Q: The target is a polymer-forming cytoskeletal protein from Caudoviricetes.

Target sequence: MTSIDSYVQEAGTIDDNVNVVDGGSLVLGGMITGTLVVHQGGNATVNGMVSHLHVLSGGSAELAGTCTGTVTNEGNLRVVGVVSGSLTTAEGAHTSIAAGAIVDGRRH

Starting minibinder: DEEVTFEEQIEKFVKIQIKLYPKEAKKIRKIFKKVSKKYEKKLAKLEGGGGEEEEKVVKELFFKLFKELQKLYKKMEKQ

The predicted pose of the binder on its target:
């Protein structure tokens, strides 16, 4: 279990789940083998790879890299890269999918 | 919207890596070809009929590919 509550740039591999909490800001060039959870007040930019991404209400993320599993968005999410699994957006949440992004086996 | 294959998803991933590190494009492509060749026979044996097993092999390919790329990126940091 890893919690991020400040500005962090991570280029290595984290073999765990990662939580970006209020005040945290993650720029991931590396890999998270578990689930990246972005809580209220947290921000993440994924240029590398995560297995699963969960953006909670009040959280914000940009997925420019790859999520090999599922994405669940209850906050604000921009998808530029690849989501190999499903992407689910809760009521009240906002997901923006850039032209050319691949989500759930479909190119947008 | 257009359906894409797992190969197309991996190609998008590789293009993303090249966009991030354009000076390393040749090395990134070389690593992609090397890693993909290791999994070529496994994927051919499944021939799309493996379902869950095929998905596991593709995820292993993504994982291995990115691990090899991280080795390249780590060398760049030390120069």
């Amino acid at each position: 279990m890893t919690s991020i509550d400040s500005y962090v740039q991570e280029a290595g591999t984290i073999d765990d789940n990662v939580n970006v909490v209020d005040g945290g800001s993650l720029v991931l060039g590396g890999m998270i083998t578990g689930t990246l959870v972005v809580h209220q007040g947290g921000n993440a930019t994924v240029n590398g790879m995560v297995s699963h991404l969960h953006v909670l209400s009040g959280g914000s993320a940009e997925l420019a890299g790859t999520c090999t599993g599922t994405v669940t968005n209850e906050g604000n999410l921009r998808v530029v890269g690849v989501v190999s699994g499903s992407l689910t957006t809760a009521e009240g949440a906002h997901t923006s999918i850039a032209a050319g992004a691949i989500v759930d086996g479909r190119r947008h | 919207d257009e359906e894409v294959t797992f190969e197309e998803q991996i190609e998008k991933f590789v293009k993303i890596q090249i966009k991030l590190y354009p000076k390393e494009a040749k090395k990134i492509r070389k690593i992609f070809k090397k890693v993909s060749k290791k999994y070529e026979k496994k994927l051919a044996k499944l021939e799309g009929g493996g379902g869950e097993e095929e998905e596991k092999v593709v995820k292993e390919l993504f994982f291995k590919l990115f691990k090899e790329l991280q080795k390249l990126y780590k060398k760049m940091e030390k120069q």

A: Every structure here, and every gain, loss or unchanged result, is estimated by computation rather than measured.

Q: What do the binder substitutions Glu3Leu, Val4Phe, Phe62Ile and Phe66Val do in the first round?

A: The modelled interface deteriorates sharply, leaving no reliable pose. Val4, on the binder's strand, had packed against the target's Ile102, Gly105 and Arg107, while Phe62 and Phe66, on its third helix, covered the target's Met49. Crowding the strand or shrinking the rings could be responsible.

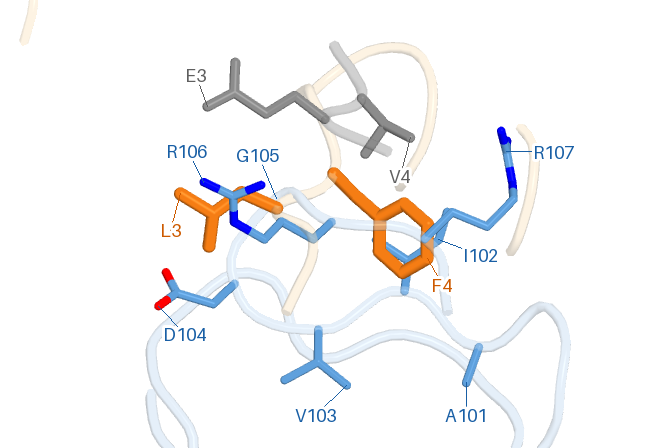
Val4Phe and Glu3Leu overlaid on the earlier pose near target Ile102 and Arg106, with old side chains gray, new ones orange and target residues blue. Here and below, any dashes link polar atoms that lie close in one sampled model; the description keeps to bonds found in a majority of the models.

Q: What about Asp1Lys, Lys12Phe and Ile16Arg?

A: This variant underperforms in silico, and its placement is uncertain. In the first helix, Lys12 had rested on the target's Val82 and Ile102, and Ile16 on Gly81. A long, charged arginine may suit that exposed backbone poorly.

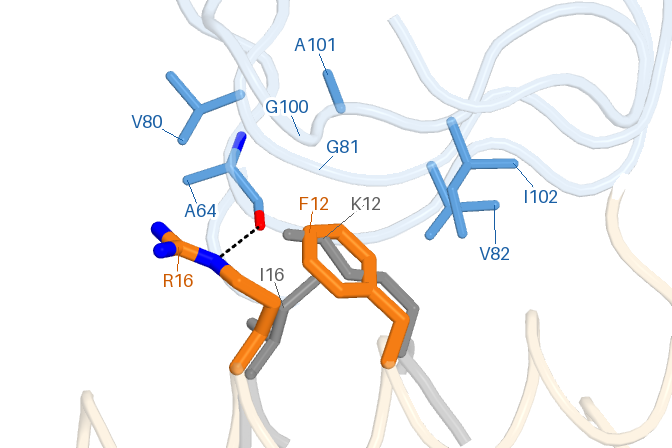
Lys12Phe and Ile16Arg beside target Gly81, Val82 and Ile102.

Q: And Asp1Asn, Phe13Ala, Phe62Tyr and Gln70Leu?

A: The result is a better predicted binder and becomes the baseline. Tyr62 keeps the ring's packing on the target's Thr66 and Thr68, leaves Met49, and adds a hydrogen bond to Ser84. Ala13 also gives up Met49, while Asn1 retains the old contacts. Leu70 trades hydrogen bonds with the target's Gly12 and Thr13 for packing on Gly30. No single substitution can take the credit.

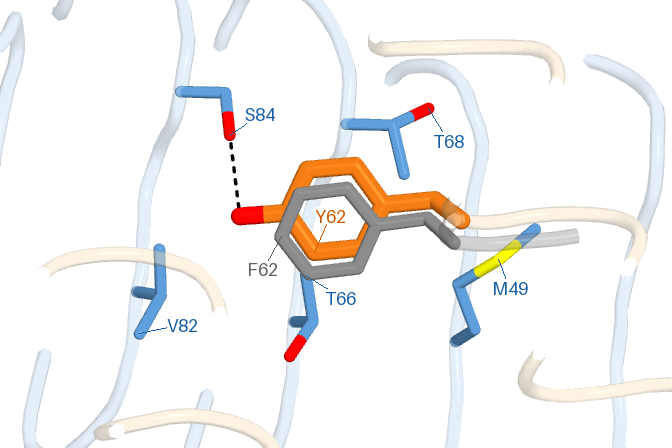
Phe62Tyr near target Thr66, Thr68 and Ser84.

Q: How do Gln9Glu, Lys67Ser and Tyr73Arg fare?

A: The modelled interface improves, and all three carry forward. Where Gln9 packed only on the target's Ile102 in the baseline, Glu9 also reaches Val82 and hydrogen-bonds to Ser84, which Tyr62 releases. A carboxylate is a good acceptor for a serine hydroxyl. Arg73 bonds to the backbone of the target's Gly29, whereas Tyr73 had no lasting contact.

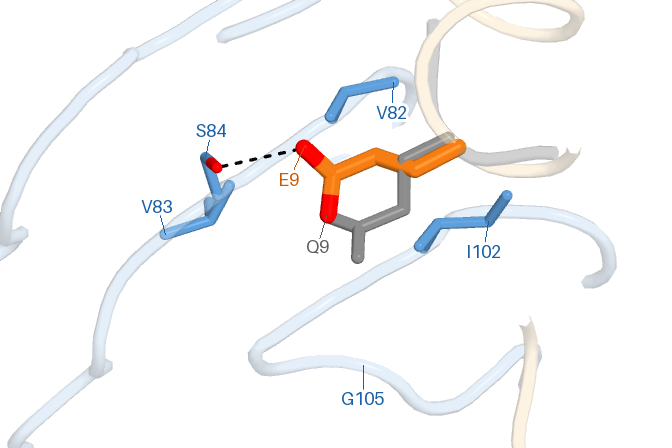
Gln9Glu with target Val82, Ser84 and Ile102.

Q: What follows from Glu9Asp, Ile16Leu and Ser67Gly?

A: This is expected to be a much weaker binder. Asp9 still bonds to the target's Ser84 but, being shorter, loses the packing around it. Leu16 stays on the target's Gly81. Lost packing may explain the drop, though Gly67 could also loosen its helix.

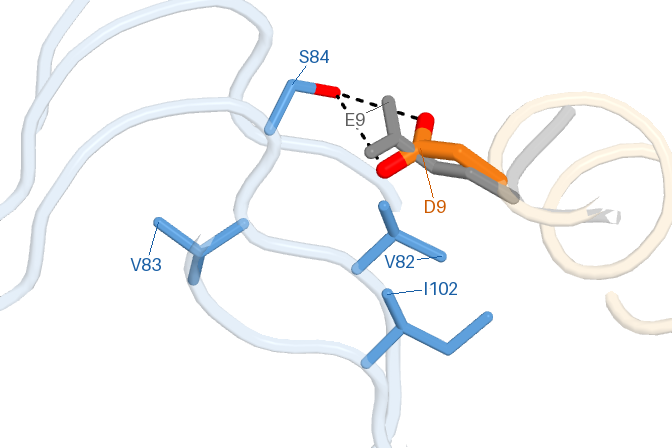
Glu9Asp near target Val82, Ser84 and Ile102.

Q: And Glu2Asn with Leu20Gln?

A: Predicted binding is essentially unchanged, so the baseline stays. Residue 2 pairs with the target's Arg107 through its backbone, which either side chain allows. Gln20 packs on the target's Asn47 as leucine did, adding a backbone hydrogen bond without evident benefit.

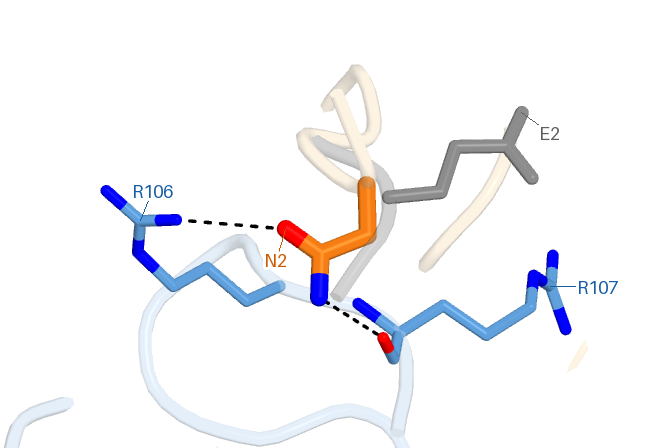
Glu2Asn alongside target Arg106 and Arg107.

Q: How about Glu8Asn, Lys59Leu, Phe66Lys and Arg73Glu?

A: The combination is computed to be highly unfavorable, with no dependable pose. Glu8 and Lys59 were marginal contacts, but Phe66 lay on the target's Gly48, Met49 and Thr66, where lysine probably replaces a flat ring badly. Glutamate also cannot donate the hydrogen bond that Arg73 made.

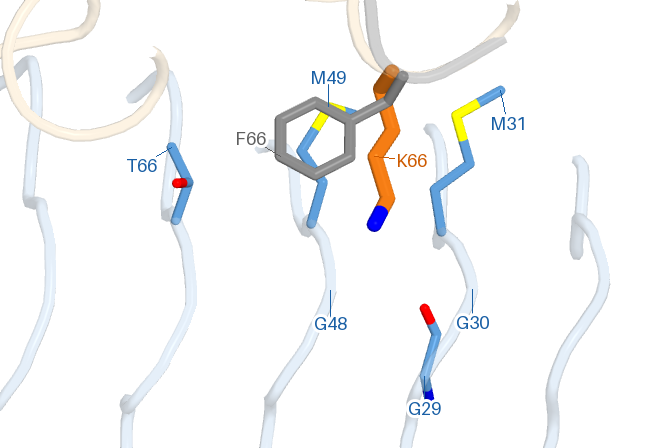
Phe66Lys overlaid on the earlier pose near target Gly48, Met49 and Thr66.

Q: What happens with Glu3Val and Val58Arg?

A: The pair outperforms the baseline in silico and is kept. Glu3 only grazed the target's Gly105 and Arg106, whereas Val3 packs on Arg106. Valine's branched side chain also favors strands, which may steady the pairing. Arg58 finds no lasting contact, so its contribution is unclear.

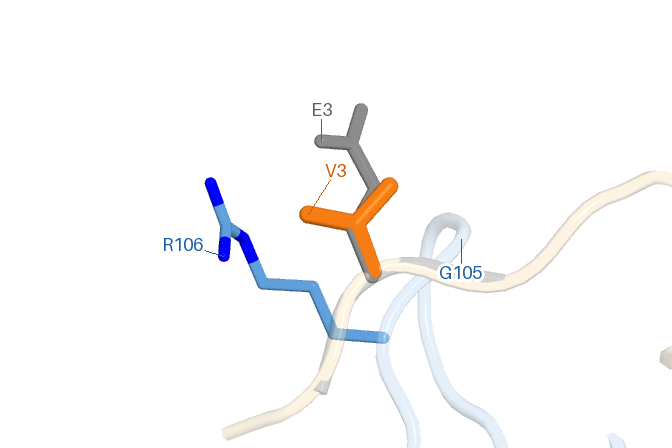
Glu3Val beside target Gly105 and Arg106.

Q: And Glu8Lys, Leu20Ala, Tyr62Asp and Leu70Thr?

A: They make a far poorer predicted binder. Ala20 loses the target's Asn47, Asp62 exchanges packing on Thr66 and Thr68 for a hydrogen bond to Ser84, and Thr70 moves from Gly30 to Met31. Small side chains apparently cover too little, despite some new contacts elsewhere.

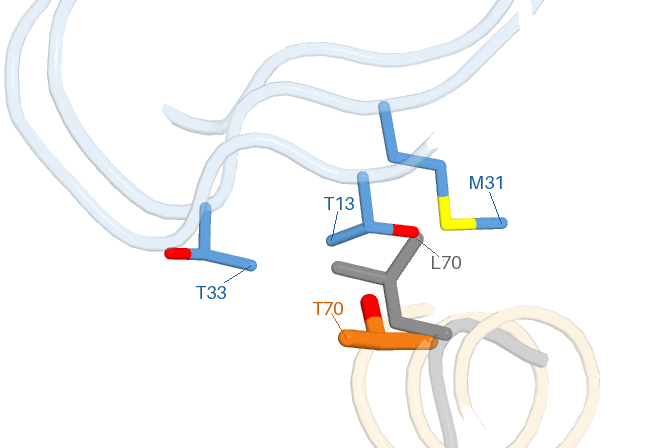
Leu70Thr near target Thr13, Met31 and Thr33, with the old binder overlaid on the new pose.

Q: What do Glu9Tyr and Ala13Leu do?

A: The modelled interface deteriorates greatly. Tyr9 bonds to the backbone of the target's Val83 instead of Ser84, and Leu13 packs on Thr66 and Val82, which alanine only brushed. But the binder shifts, and Tyr62 loses the target's Thr66 and Thr68. The added bulk seems to displace contacts that matter more.

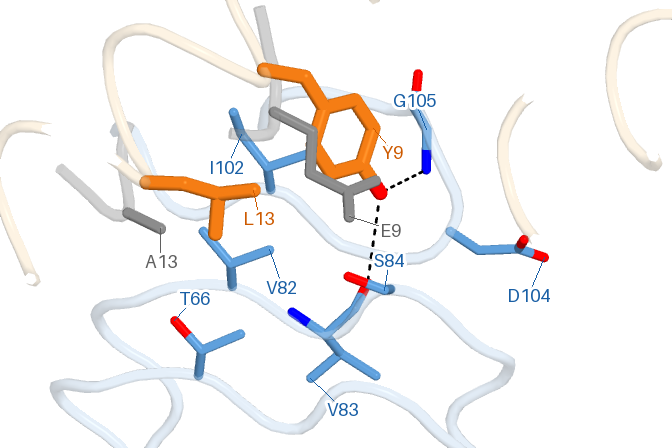
Glu9Tyr and Ala13Leu among target Thr66, Val82, Val83 and Ser84.

Q: And Glu8Asn with Phe63Leu?

A: A much weaker binder is expected. Residue 8 stays peripheral, while Leu63 fails to hold the target's Met31 and Thr33, on which phenylalanine packed. Methionine pairs well with aromatic rings, so the missing ring is the likelier cause.

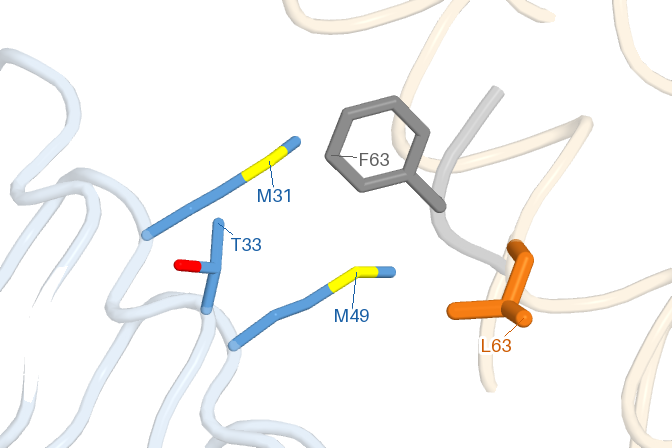
Phe63Leu near target Met31, Thr33 and Met49.

Q: How do Phe66Glu and Leu70Gln compare?

A: They underperform badly in silico. Glu66 loses the target's Gly48 and Thr66 and lies against Met31 and Met49, nonpolar neighbors that offer its charge little. Gln70 leaves the target's Gly30 for Thr13. Since the starting design also has Gln70, suspicion falls more on Glu66.

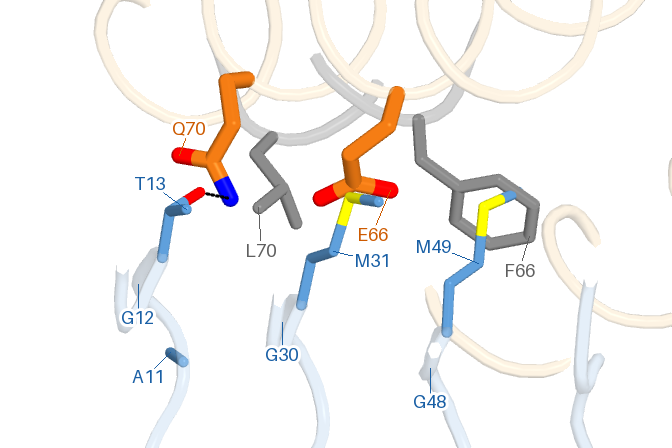
Phe66Glu and Leu70Gln with target Thr13, Gly30, Met31 and Met49.

Q: What about Glu8Lys, Tyr62Asp, Phe66Leu and Leu70Glu?

A: This set is computed to be strongly unfavorable. Asp62 keeps only the target's Thr68, and Leu66 slips from Gly48 and Thr66 toward Ser51 while retaining Met49. Glu70 approaches the target's Asp15, probably repelling it. The binder's Phe63 and Val4 also lose packing, so the disruption is widespread.

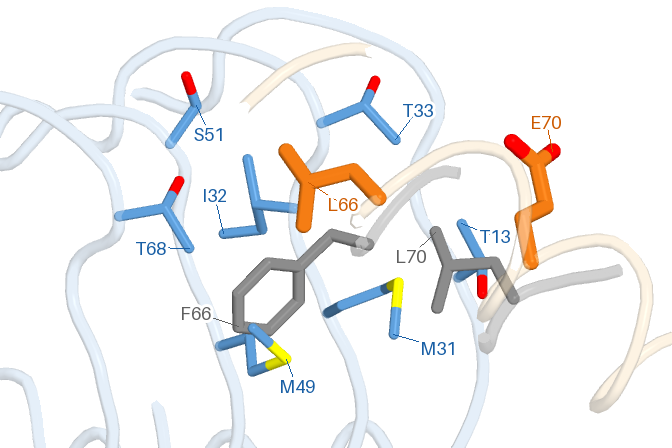
Phe66Leu and Leu70Glu near target Thr13, Met49 and Ser51, with the old binder overlaid on the new pose.

Q: And Glu40Ala with Phe63His?

A: The variant is a poorer predicted binder. Residue 40, in the second helix, makes no steady contact either way. His63 keeps the target's Met31 but loses Thr33, suggesting that a smaller, more polar ring only partly replaces phenylalanine.

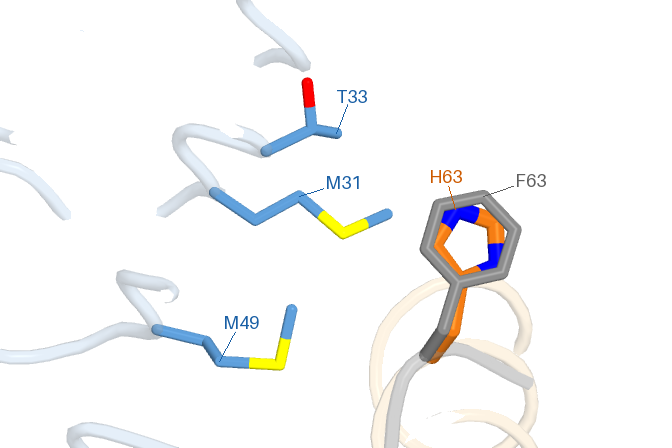
Phe63His beside target Met31 and Thr33.

Q: What comes of Glu8Leu, Glu9Asp, Ala13Met and Leu70Ala?

A: The modelled interface deteriorates severely, with no trustworthy pose to inspect. Shortening Glu9 and Leu70 may cost their packing on the target's Val82 and Gly30, respectively, but the substitutions cannot be separated.

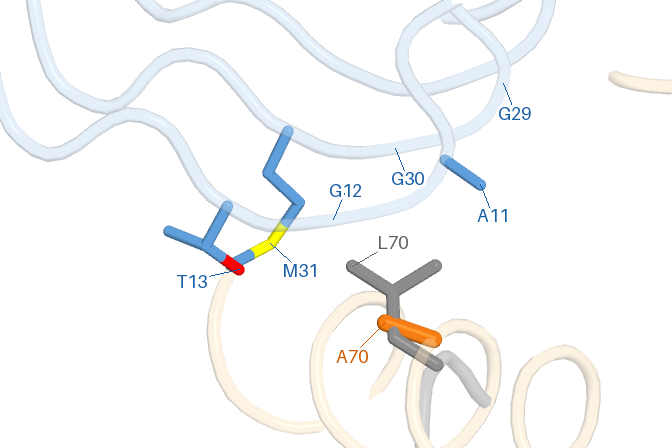
Leu70Ala overlaid on the earlier pose near target Gly30 and Met31.

Q: And Lys12Tyr with Ala13Lys?

A: Again a far weaker binder is expected, and its position is unresolved. Lys12 had laid its chain on the target's Val82 and Ile102 and hydrogen-bonded to the Gly100 backbone. Tyrosine may not reproduce that fit, and Lys13 would bring charge close to the target's nonpolar Val82.

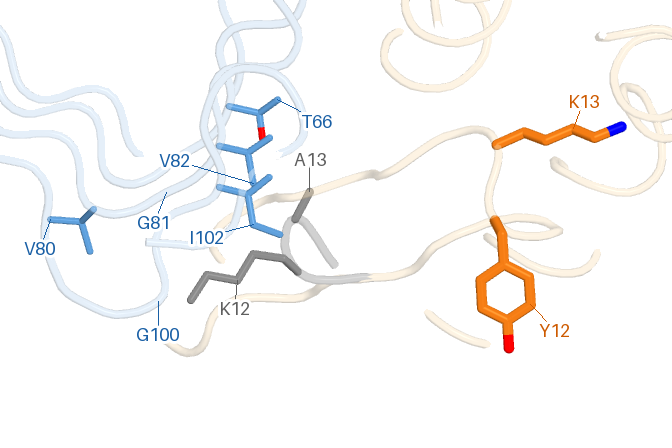
Lys12Tyr and Ala13Lys overlaid on the earlier pose near target Val82, Gly100 and Ile102.

Q: Which design is best overall?

A: The baseline from round eight, a far better predicted binder than the start, with a confidently modelled interface. It carries Asp1Asn, Glu3Val, Gln9Glu, Phe13Ala, Val58Arg, Phe62Tyr, Lys67Ser, Gln70Leu and Tyr73Arg.

Final sequence: NEVVTFEEEIEKAVKIQIKLYPKEAKKIRKIFKKVSKKYEKKLAKLEGGGGEEEEKVRKELYFKLFSELLKLRKKMEKQ

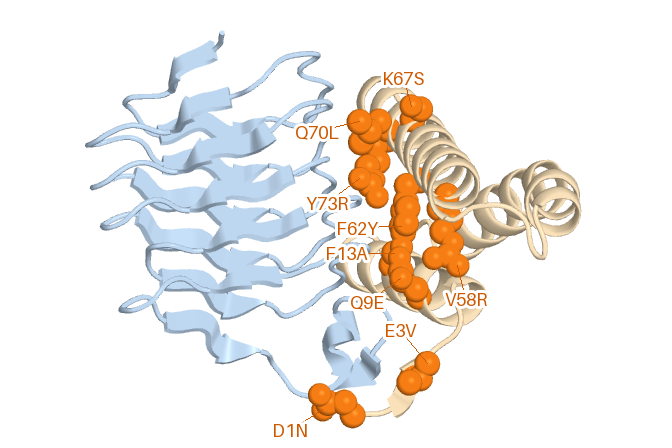
The final complex, target pale blue and binder pale orange, with side chains that differ from the start as orange spheres.

Q: What does this target want from a binder?

A: Although the substitutions always come in groups, the predictions favor three features. One is a short strand whose residues 2 and 4 pair with the backbone of the target's Arg107 and Gly105, with valines at 3 and 4 supplying packing.

Another is a first helix with long, slender Glu9 and Lys12 across the target's Val82 and Ile102, Glu9 also bonding to Ser84. Beside them sit a small Ala13, Ile16 on the target's Gly81, and leucine or glutamine at 20 against Asn47.

The last is an aromatic face on the third helix: Tyr62 on the target's Thr66 and Thr68, Phe63 on Met31 and Thr33, and Phe66 on Gly48 and Met49, with Leu70 covering Gly30.

The predictions argue against shrinking or charging those rings, shortening Glu9, adding bulk around positions 9 to 13, or placing an acid at 70 near the target's Asp15.